The starting design was a 67-residue helical minibinder that lay against a bacterial phosphonate transport system substrate-binding protein, mostly through its second helix and the loop leading into it.

Target sequence: MKKILLLFIVFSFFLGACEDKDYPYVDLNDRQDIAISPSKPALTYAYLPQYSHTVSFERHHLLVKYLSAVTGLPIRQVFPDSFADHIKMVGNGKLDISYSNPFVYVKIAKRYKAQAIARVVENTGTPYFRGQIICRKDNKAINSVSDLKGKSWIAVDPSSAGGYLFVLGYLLNHGLKLSDFSEVSFARGSGGKQEQVVMAVYLGKYDFGSIREGTLDVVKKEIDVSQIRVLANTQWYPGWVFAVRSGLSKNVKEKIQQALLRLDIAKPDYRKILEAAGFKKVILATDKDYDPIRNLCKKLNINLDE

Starting binder: MDKKTKKLIRKIIKELKKKFPDVEWNESAIEDIVVQLIFLLSGKEYDFDVAEELKKLVREVLEGKDD

Computed backbone of the complex, before any changes:
Amino acid sequence: MKKILLLFIVFSFFLGACEDKDYPYVDLNDRQDIAISPSKPALTYAYLPQYSHTVSFERHHLLVKYLSAVTGLPIRQVFPDSFADHIKMVGNGKLDISYSNPFVYVKIAKRYKAQAIARVVENTGTPYFRGQIICRKDNKAINSVSDLKGKSWIAVDPSSAGGYLFVLGYLLNHGLKLSDFSEVSFARGSGGKQEQVVMAVYLGKYDFGSIREGTLDVVKKEIDVSQIRVLANTQWYPGWVFAVRSGLSKNVKEKIQQALLRLDIAKPDYRKILEAAGFKKVILATDKDYDPIRNLCKKLNINLDE
Amino acid sequence: MDKKTKKLIRKIIKELKKKFPDVEWNESAIEDIVVQLIFLLSGKEYDFDVAEELKKLVREVLEGKDD
Repeated sequence: MKKILLLFIVFSFFLGACEDKDYPYVDLNDRQDIAISPSKPALTYAYLPQYSHTVSFERHHLLVKYLSAVTGLPIRQVFPDSFADHIKMVGNGKLDISYSNPFVYVKIAKRYKAQAIARVVENTGTPYFRGQIICRKDNKAINSVSDLKGKSWIAVDPSSAGGYLFVLGYLLNHGLKLSDFSEVSFARGSGGKQEQVVMAVYLGKYDFGSIREGTLDVVKKEIDVSQIRVLANTQWYPGWVFAVRSGLSKNVKEKIQQALLRLDIAKPDYRKILEAAGFKKVILATDKDYDPIRNLCKKLNINLDE
Repeated sequence: MDKKTKKLIRKIIKELKKKFPDVEWNESAIEDIVVQLIFLLSGKEYDFDVAEELKKLVREVLEGKDD
């Protein structure tokens, strides 16, 4: 399902609405309008905010509704403000079901004993993905990876896999280390960090950037992606993963896992959910599946507790 | 101009909360989604500087400092 189609569905309800009375969201001067009820206990689900919160909503809201319906558990979607906030929310019990990159996963597994329960087969047909190095196509100073020495680098986030970790490993294998660049910066803000890396390179603010593969398709409606060159792809690494907070009961963890493992795009009942999410299917994951990420972190002297 | 835009923002937020009560609508999610809907409604190409100005207006509406 395409981003525009989901937004059109929401938007068509606004087109059908005549002038409603202005109803303020919360009137702090009228306590009847802000009566605080105890929140209904609900499990929380989040997509690691690599893209805009619009993308997180469009891709996964149907999945969250499905999980709640099939398990009989109240589950709501939440939107962490950053990668760091997503990780913190697992640790403080505010996030029960994490969908994240494998680098965030090995961090929450190490720090908070979060448990991998399932992983995705993306539209590429495999449960693997990679990072990409991008630059402007018209940048005549960059023709190979060795030309990146002395250049400015914009990456997604310190906890990004394809948008940082994988590219850092790739650059090391090509004899480049962080001190070889004139600048290493990270995208800022509450989400949309993959898009911001592309935008910074597109506008010429940085010489090159690192993104996860698939990000150019996300931004192609907003910029002319033909002006961006993919200079290199990293090797393939284990892909994105569903993990559950350690404090959930075994029965709850098993219900969530079984609901996820039913998802296959070949089954008509699940097609709409999986098309929106960009998955072919969901398969079993174990913690051991992410040992390649731990090995990369060890090679790069990255402390998973920081 | 800001008053008309803020009125539209308030209407969009109200309808999102009505349609999706199973979403925790924090400020960041509302900012992103409302800005995207405004570009879609206007038919204008996405513009980063305009989007940042719109996010500021959304934040003002959420804080209640626009009336």

In that loop, Phe20, Val23 and Trp25 gathered around target Phe57, while Asp22 and Glu24 made backbone hydrogen bonds with target Gln77. The second helix covered target His53 and Thr54. All structures and binding effects were computed in silico, not measured.

The first mutant changed Arg10 to Ile, at a first-helix position with no consistent target contact. It was expected to be a far weaker binder, and no reliable pose emerged. The contacts did not explain why.

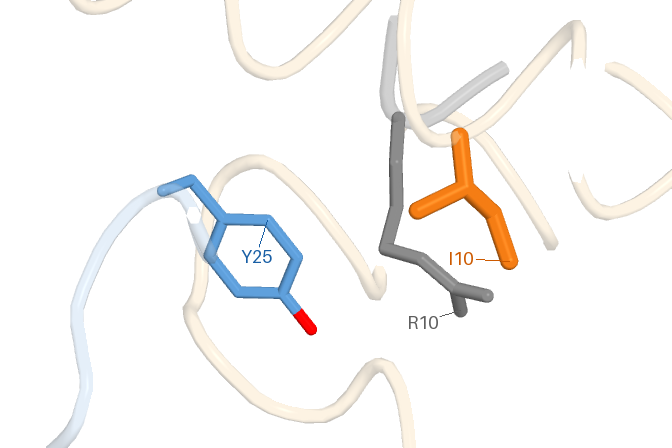
Arg10 to Ile, overlaid on the earlier pose near target Tyr25, with the old side chain gray, the new one orange and the target blue. Throughout, dashed lines are the polar contacts of just the one model drawn; a bond that most other predictions lack is treated as absent in the text.

Ile33 to Lys replaced a second-helix side chain that rested on target Thr54 and Phe57. The calculation strongly disfavored it and could not place the binder with confidence. Burying a charge against the aromatic ring was probably costly.

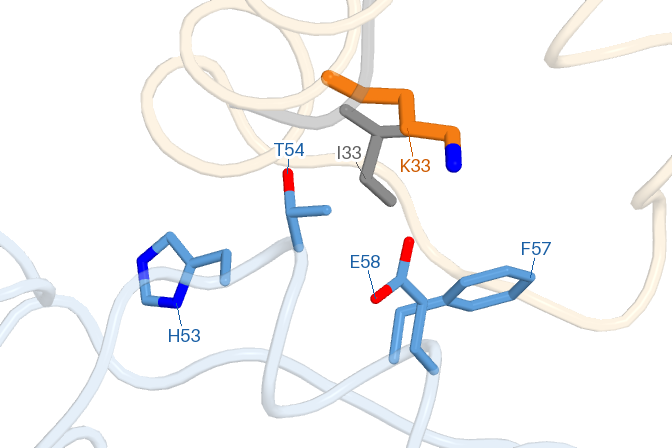
Ile33 to Lys, with target His53, Thr54, Phe57 and Glu58.

Three loop replacements came together: Phe20 to Lys, Val23 to His and Trp25 to Leu. All three original residues touched target Phe57, with Phe20 also reaching His61 and Val23 reaching Phe79. The set was expected to reduce affinity sharply, and the pose became uncertain. It likely dismantled a hydrophobic cluster, though no single replacement could be blamed.

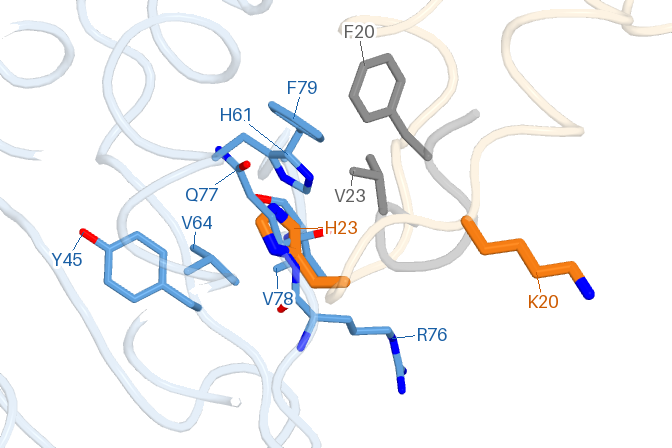
Phe20 to Lys and Val23 to His, overlaid on the earlier pose, with target residues including His61, Gln77 and Phe79.

Ile33 to Glu returned to the residue lying against target Thr54 and Phe57. A much weaker binder was expected, with no dependable pose. Since both charges fared badly, the site apparently needed a nonpolar side chain.

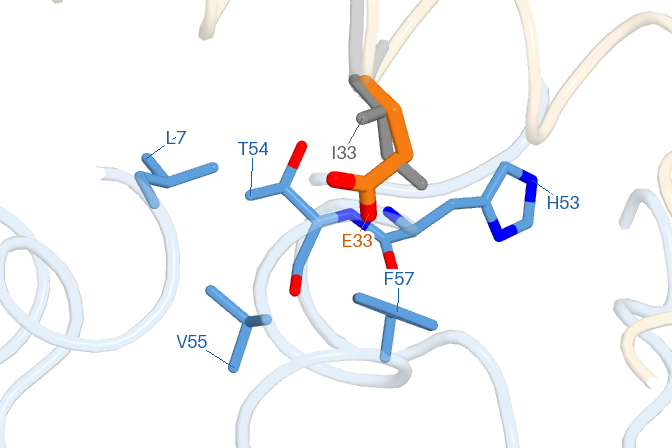
Ile33 to Glu, overlaid on the earlier pose, with target Leu7, His53, Thr54, Val55 and Phe57.

The next mutant combined Lys7 to Arg, Asp32 to Thr and Tyr46 to His. Lys7 grazed the target's Asp22, Asp32 hydrogen-bonded to target His53 and Thr54, and Tyr46 leaned on target Glu222. The combination was heavily disfavored by the calculation and had no settled placement. Losing the carboxylate's bond to the His53 backbone was one plausible cause, but the replacements were not separated.

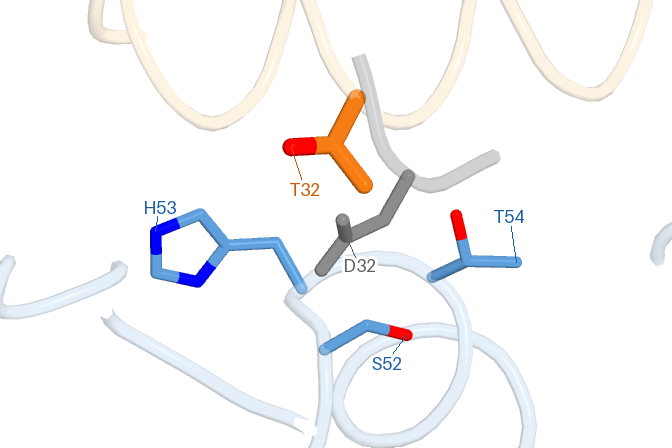
Asp32 to Thr, with target Ser52, His53 and Thr54.

Leu62 to Phe enlarged a third-helix residue that made no lasting contact with the target. It was expected to enhance affinity, and this mutant succeeded the starting design as the running best. The phenylalanine made no lasting contact either, but the pose shifted, so the effect may have been indirect, perhaps through the binder's own packing.

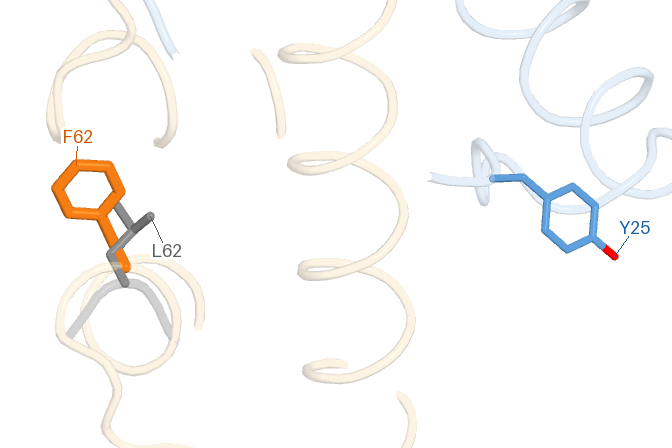
Leu62 to Phe, with target Tyr25.

On that background, Asp22 to Gln altered the binder loop residue that hydrogen-bonded to target His61 and, through its backbone, to Gln77. The mutant was expected to be a weaker binder. The backbone bond survived, but the His61 bond disappeared, as did a contact between binder Phe20 and target Leu5. The longer, neutral amide seemed a poorer partner for the histidine.

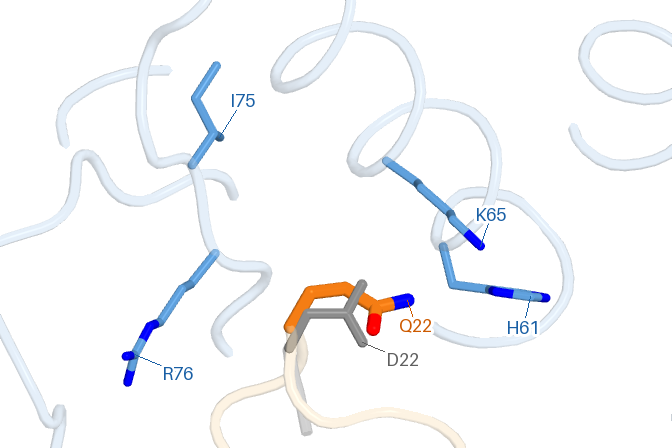
Asp22 to Gln, with target His61, Lys65, Ile75 and Arg76.

Leu16 to Ala, Glu24 to Ala and Gln36 to Ile were then made together. In the running best, Leu16 touched target Ile9, Glu24 lay along target Gln77 and Val78, and Gln36 met target Thr54. A large reduction in affinity was expected, and no convincing pose was found. The two alanines may have removed useful packing, although the isoleucine could also have contributed.

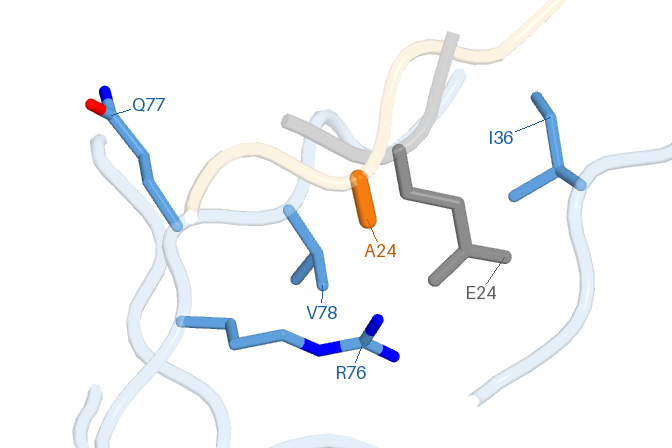
Glu24 to Ala, with target Ile36, Arg76, Gln77 and Val78.

Lys19 to Gln removed a charge from the end of the first helix, where the lysine hydrogen-bonded to target Ser12. Predicted affinity was essentially unchanged, and the replacement was not kept. Although the pose moved, glutamine also bonded to Ser12, suggesting that a neutral polar group sufficed.

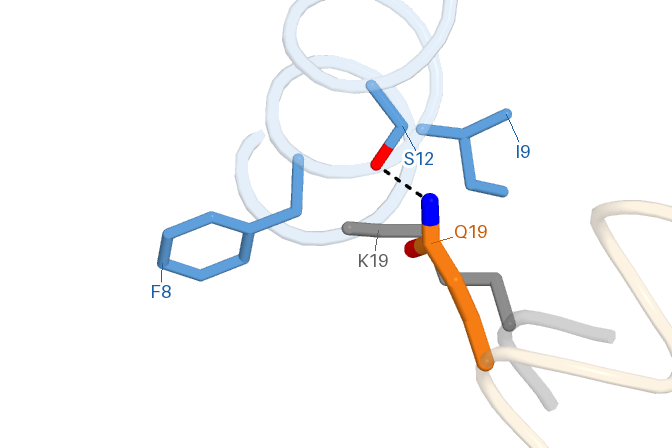
Lys19 to Gln, with target Phe8, Ile9 and Ser12.

Phe20 to Met exchanged a ring that now nestled among target Leu5, Ile9, Phe57 and His61 for a flexible chain. The calculation disfavored this by a wide margin and left the pose unresolved. Hydrophobicity alone seemed insufficient, since methionine lacks the broad, rigid face that suits aromatic neighbors.

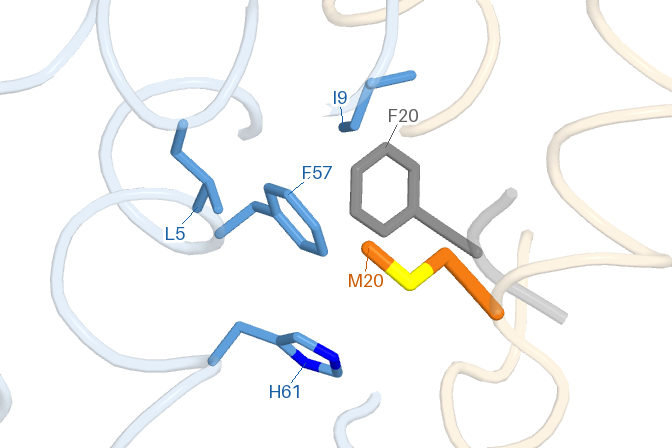
Phe20 to Met, with target Leu5, Ile9, Phe57 and His61.

Ile12 to Leu reshaped a first-helix side chain lying against target Phe13. Expected to be a stronger binder, this mutant became the running best, carrying Phe62 with it. Leucine kept the Phe13 contact, and binder Asp22 gained a salt bridge to target Lys65. Leucine's greater helix propensity or different branching may have seated the binder better.

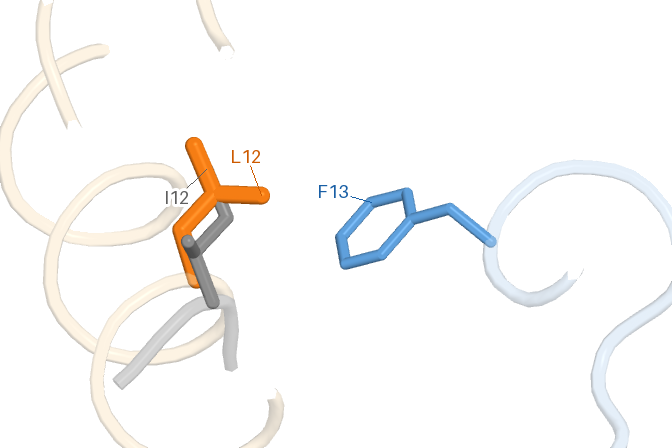
Ile12 to Leu, with target Phe13.

Arg10 to Ile was tried again on this new background, where the arginine still had no regular target partner. It was again expected to reduce affinity greatly. No trustworthy pose resulted, and there was no lost arginine contact to account for it.

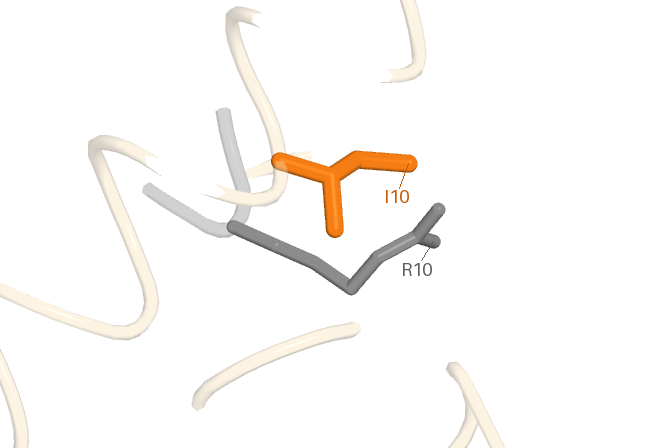
Arg10 to Ile, overlaid on the earlier pose, with no target residue near enough to draw.

Lys19 to Gln also recurred, with the lysine now only brushing target Ser12 and Cys18. The calculation was about indifferent, so the running best stood. In a shifted pose, Gln19 met target Phe8 and binder Trp25 reached target Phe79, while the salt bridge to target Lys65 was lost. These gains and losses may have cancelled.

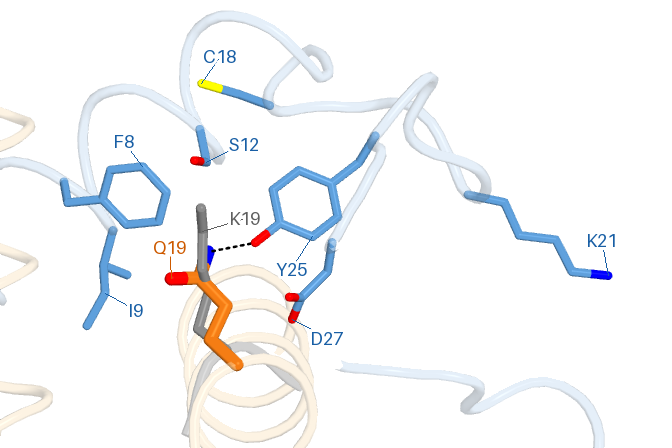
Lys19 to Gln, with target residues including Phe8, Ser12 and Cys18.

Phe20 to Met was repeated with Leu12 present, the ring still sitting among target Leu5, Ile9, Phe57 and His61. This mutant was expected to be a far weaker binder and could not be positioned reliably, which strengthened the case for an aromatic ring here.

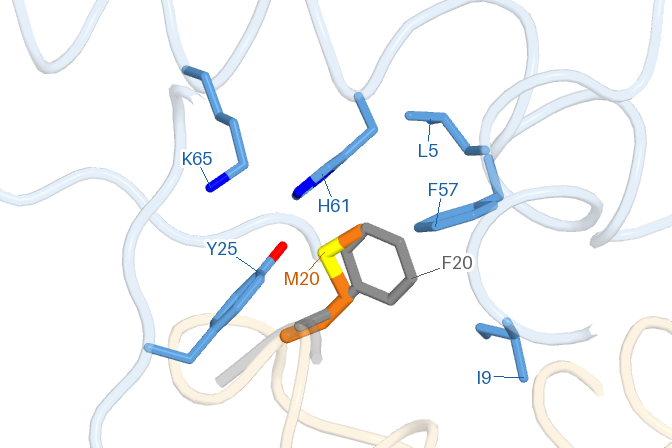
Phe20 to Met, overlaid on the earlier pose, with target residues including Leu5, Ile9, Phe57 and His61.

Asp22 to Val removed the binder carboxylate that engaged target His61 and Lys65. It was strongly disfavored by the calculation. Valine kept the backbone bond to target Gln77 and rested against Val64 and Lys65, but made neither polar side-chain interaction. As with glutamine, the His61 bond was gone, and nonpolar contact apparently could not make up for the missing carboxylate.

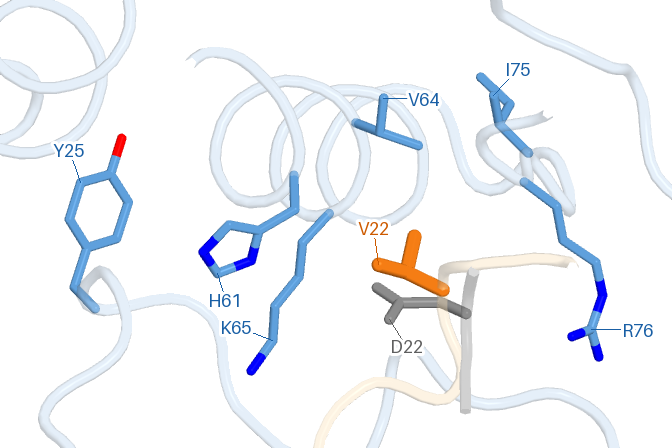
Asp22 to Val, with target residues including His61, Val64 and Lys65.

Another mutant combined Arg10 to Ile, Lys19 to Gln and Gln36 to Asp. Arg10 had no stable partner, Lys19 skimmed target Ser12 and Cys18, and Gln36 lay against target Lys3 and Thr54. Together the replacements were expected to enhance affinity, and all three entered the running best. Asp36 formed a salt bridge with target Lys3 and a hydrogen bond with Thr54, while Gln19 bonded to target Ser12. The pose shifted, bringing binder Ile10 and Ile13 onto target Ile34 and binder Lys14 into a salt bridge with target Asp33. In exchange, binder Asp22 lost its bonds to target Lys65 and Gln77, and Val23 left target Phe57.

On the same background, Ile10 alone had been strongly disfavored and Gln19 alone neutral. Asp36 may therefore have stabilized a pose in which Ile10 found a hydrophobic partner, but it was never tested alone, so the gain belonged to the combination.

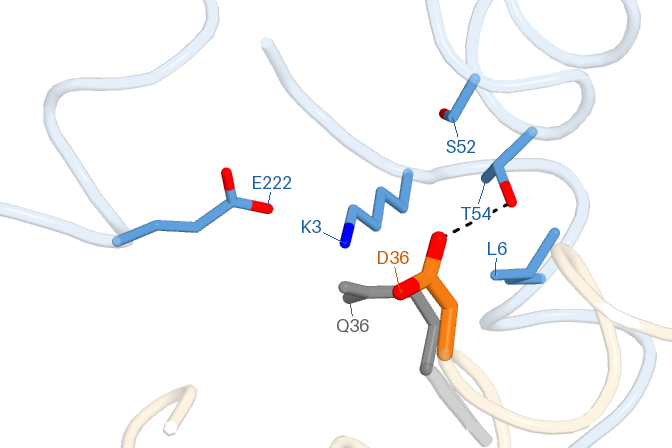
Gln36 to Asp, with target Lys3, Leu6, Ser52, Thr54 and Glu222.

That mutant was the best overall, carrying Arg10 to Ile, Ile12 to Leu, Lys19 to Gln, Gln36 to Asp and Leu62 to Phe. It was expected to be a far stronger binder than the starting design, and its interface was modelled with confidence.

Final binder: MDKKTKKLIIKLIKELKKQFPDVEWNESAIEDIVVDLIFLLSGKEYDFDVAEELKKLVREVFEGKDD

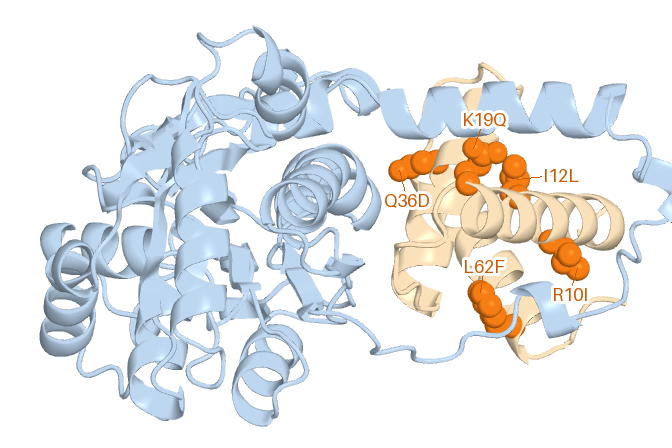
The final complex, with the target pale blue, the binder pale orange and the side chains that differ from the start as orange spheres.

Taken together, the predictions favored a hydrophobic center around target Phe57 and Phe79, with an aromatic ring at binder position 20, a nonpolar side chain at 33, and Val23 and Trp25 alongside, though those two were only changed in a group. They also favored leucine over isoleucine at 12, against Phe13 of the target's N-terminal helix. In the final model, binder Leu37, Leu40 and Leu41 covered more of that helix but were never varied, and Phe62 reached target Ile36.

Around this center, the predictions favored short acidic side chains with specific partners. The clearest was Asp22, facing target His61, while the evidence for Asp32 at the target's His53 backbone and Asp36 between target Lys3 and Thr54 came only from combined replacements. Position 19 accepted either lysine or glutamine. The changes to avoid, by these predictions, were a charge at 33, loss of the ring at 20, loss of the carboxylate at 22, and isoleucine at 10 without its accompanying replacements.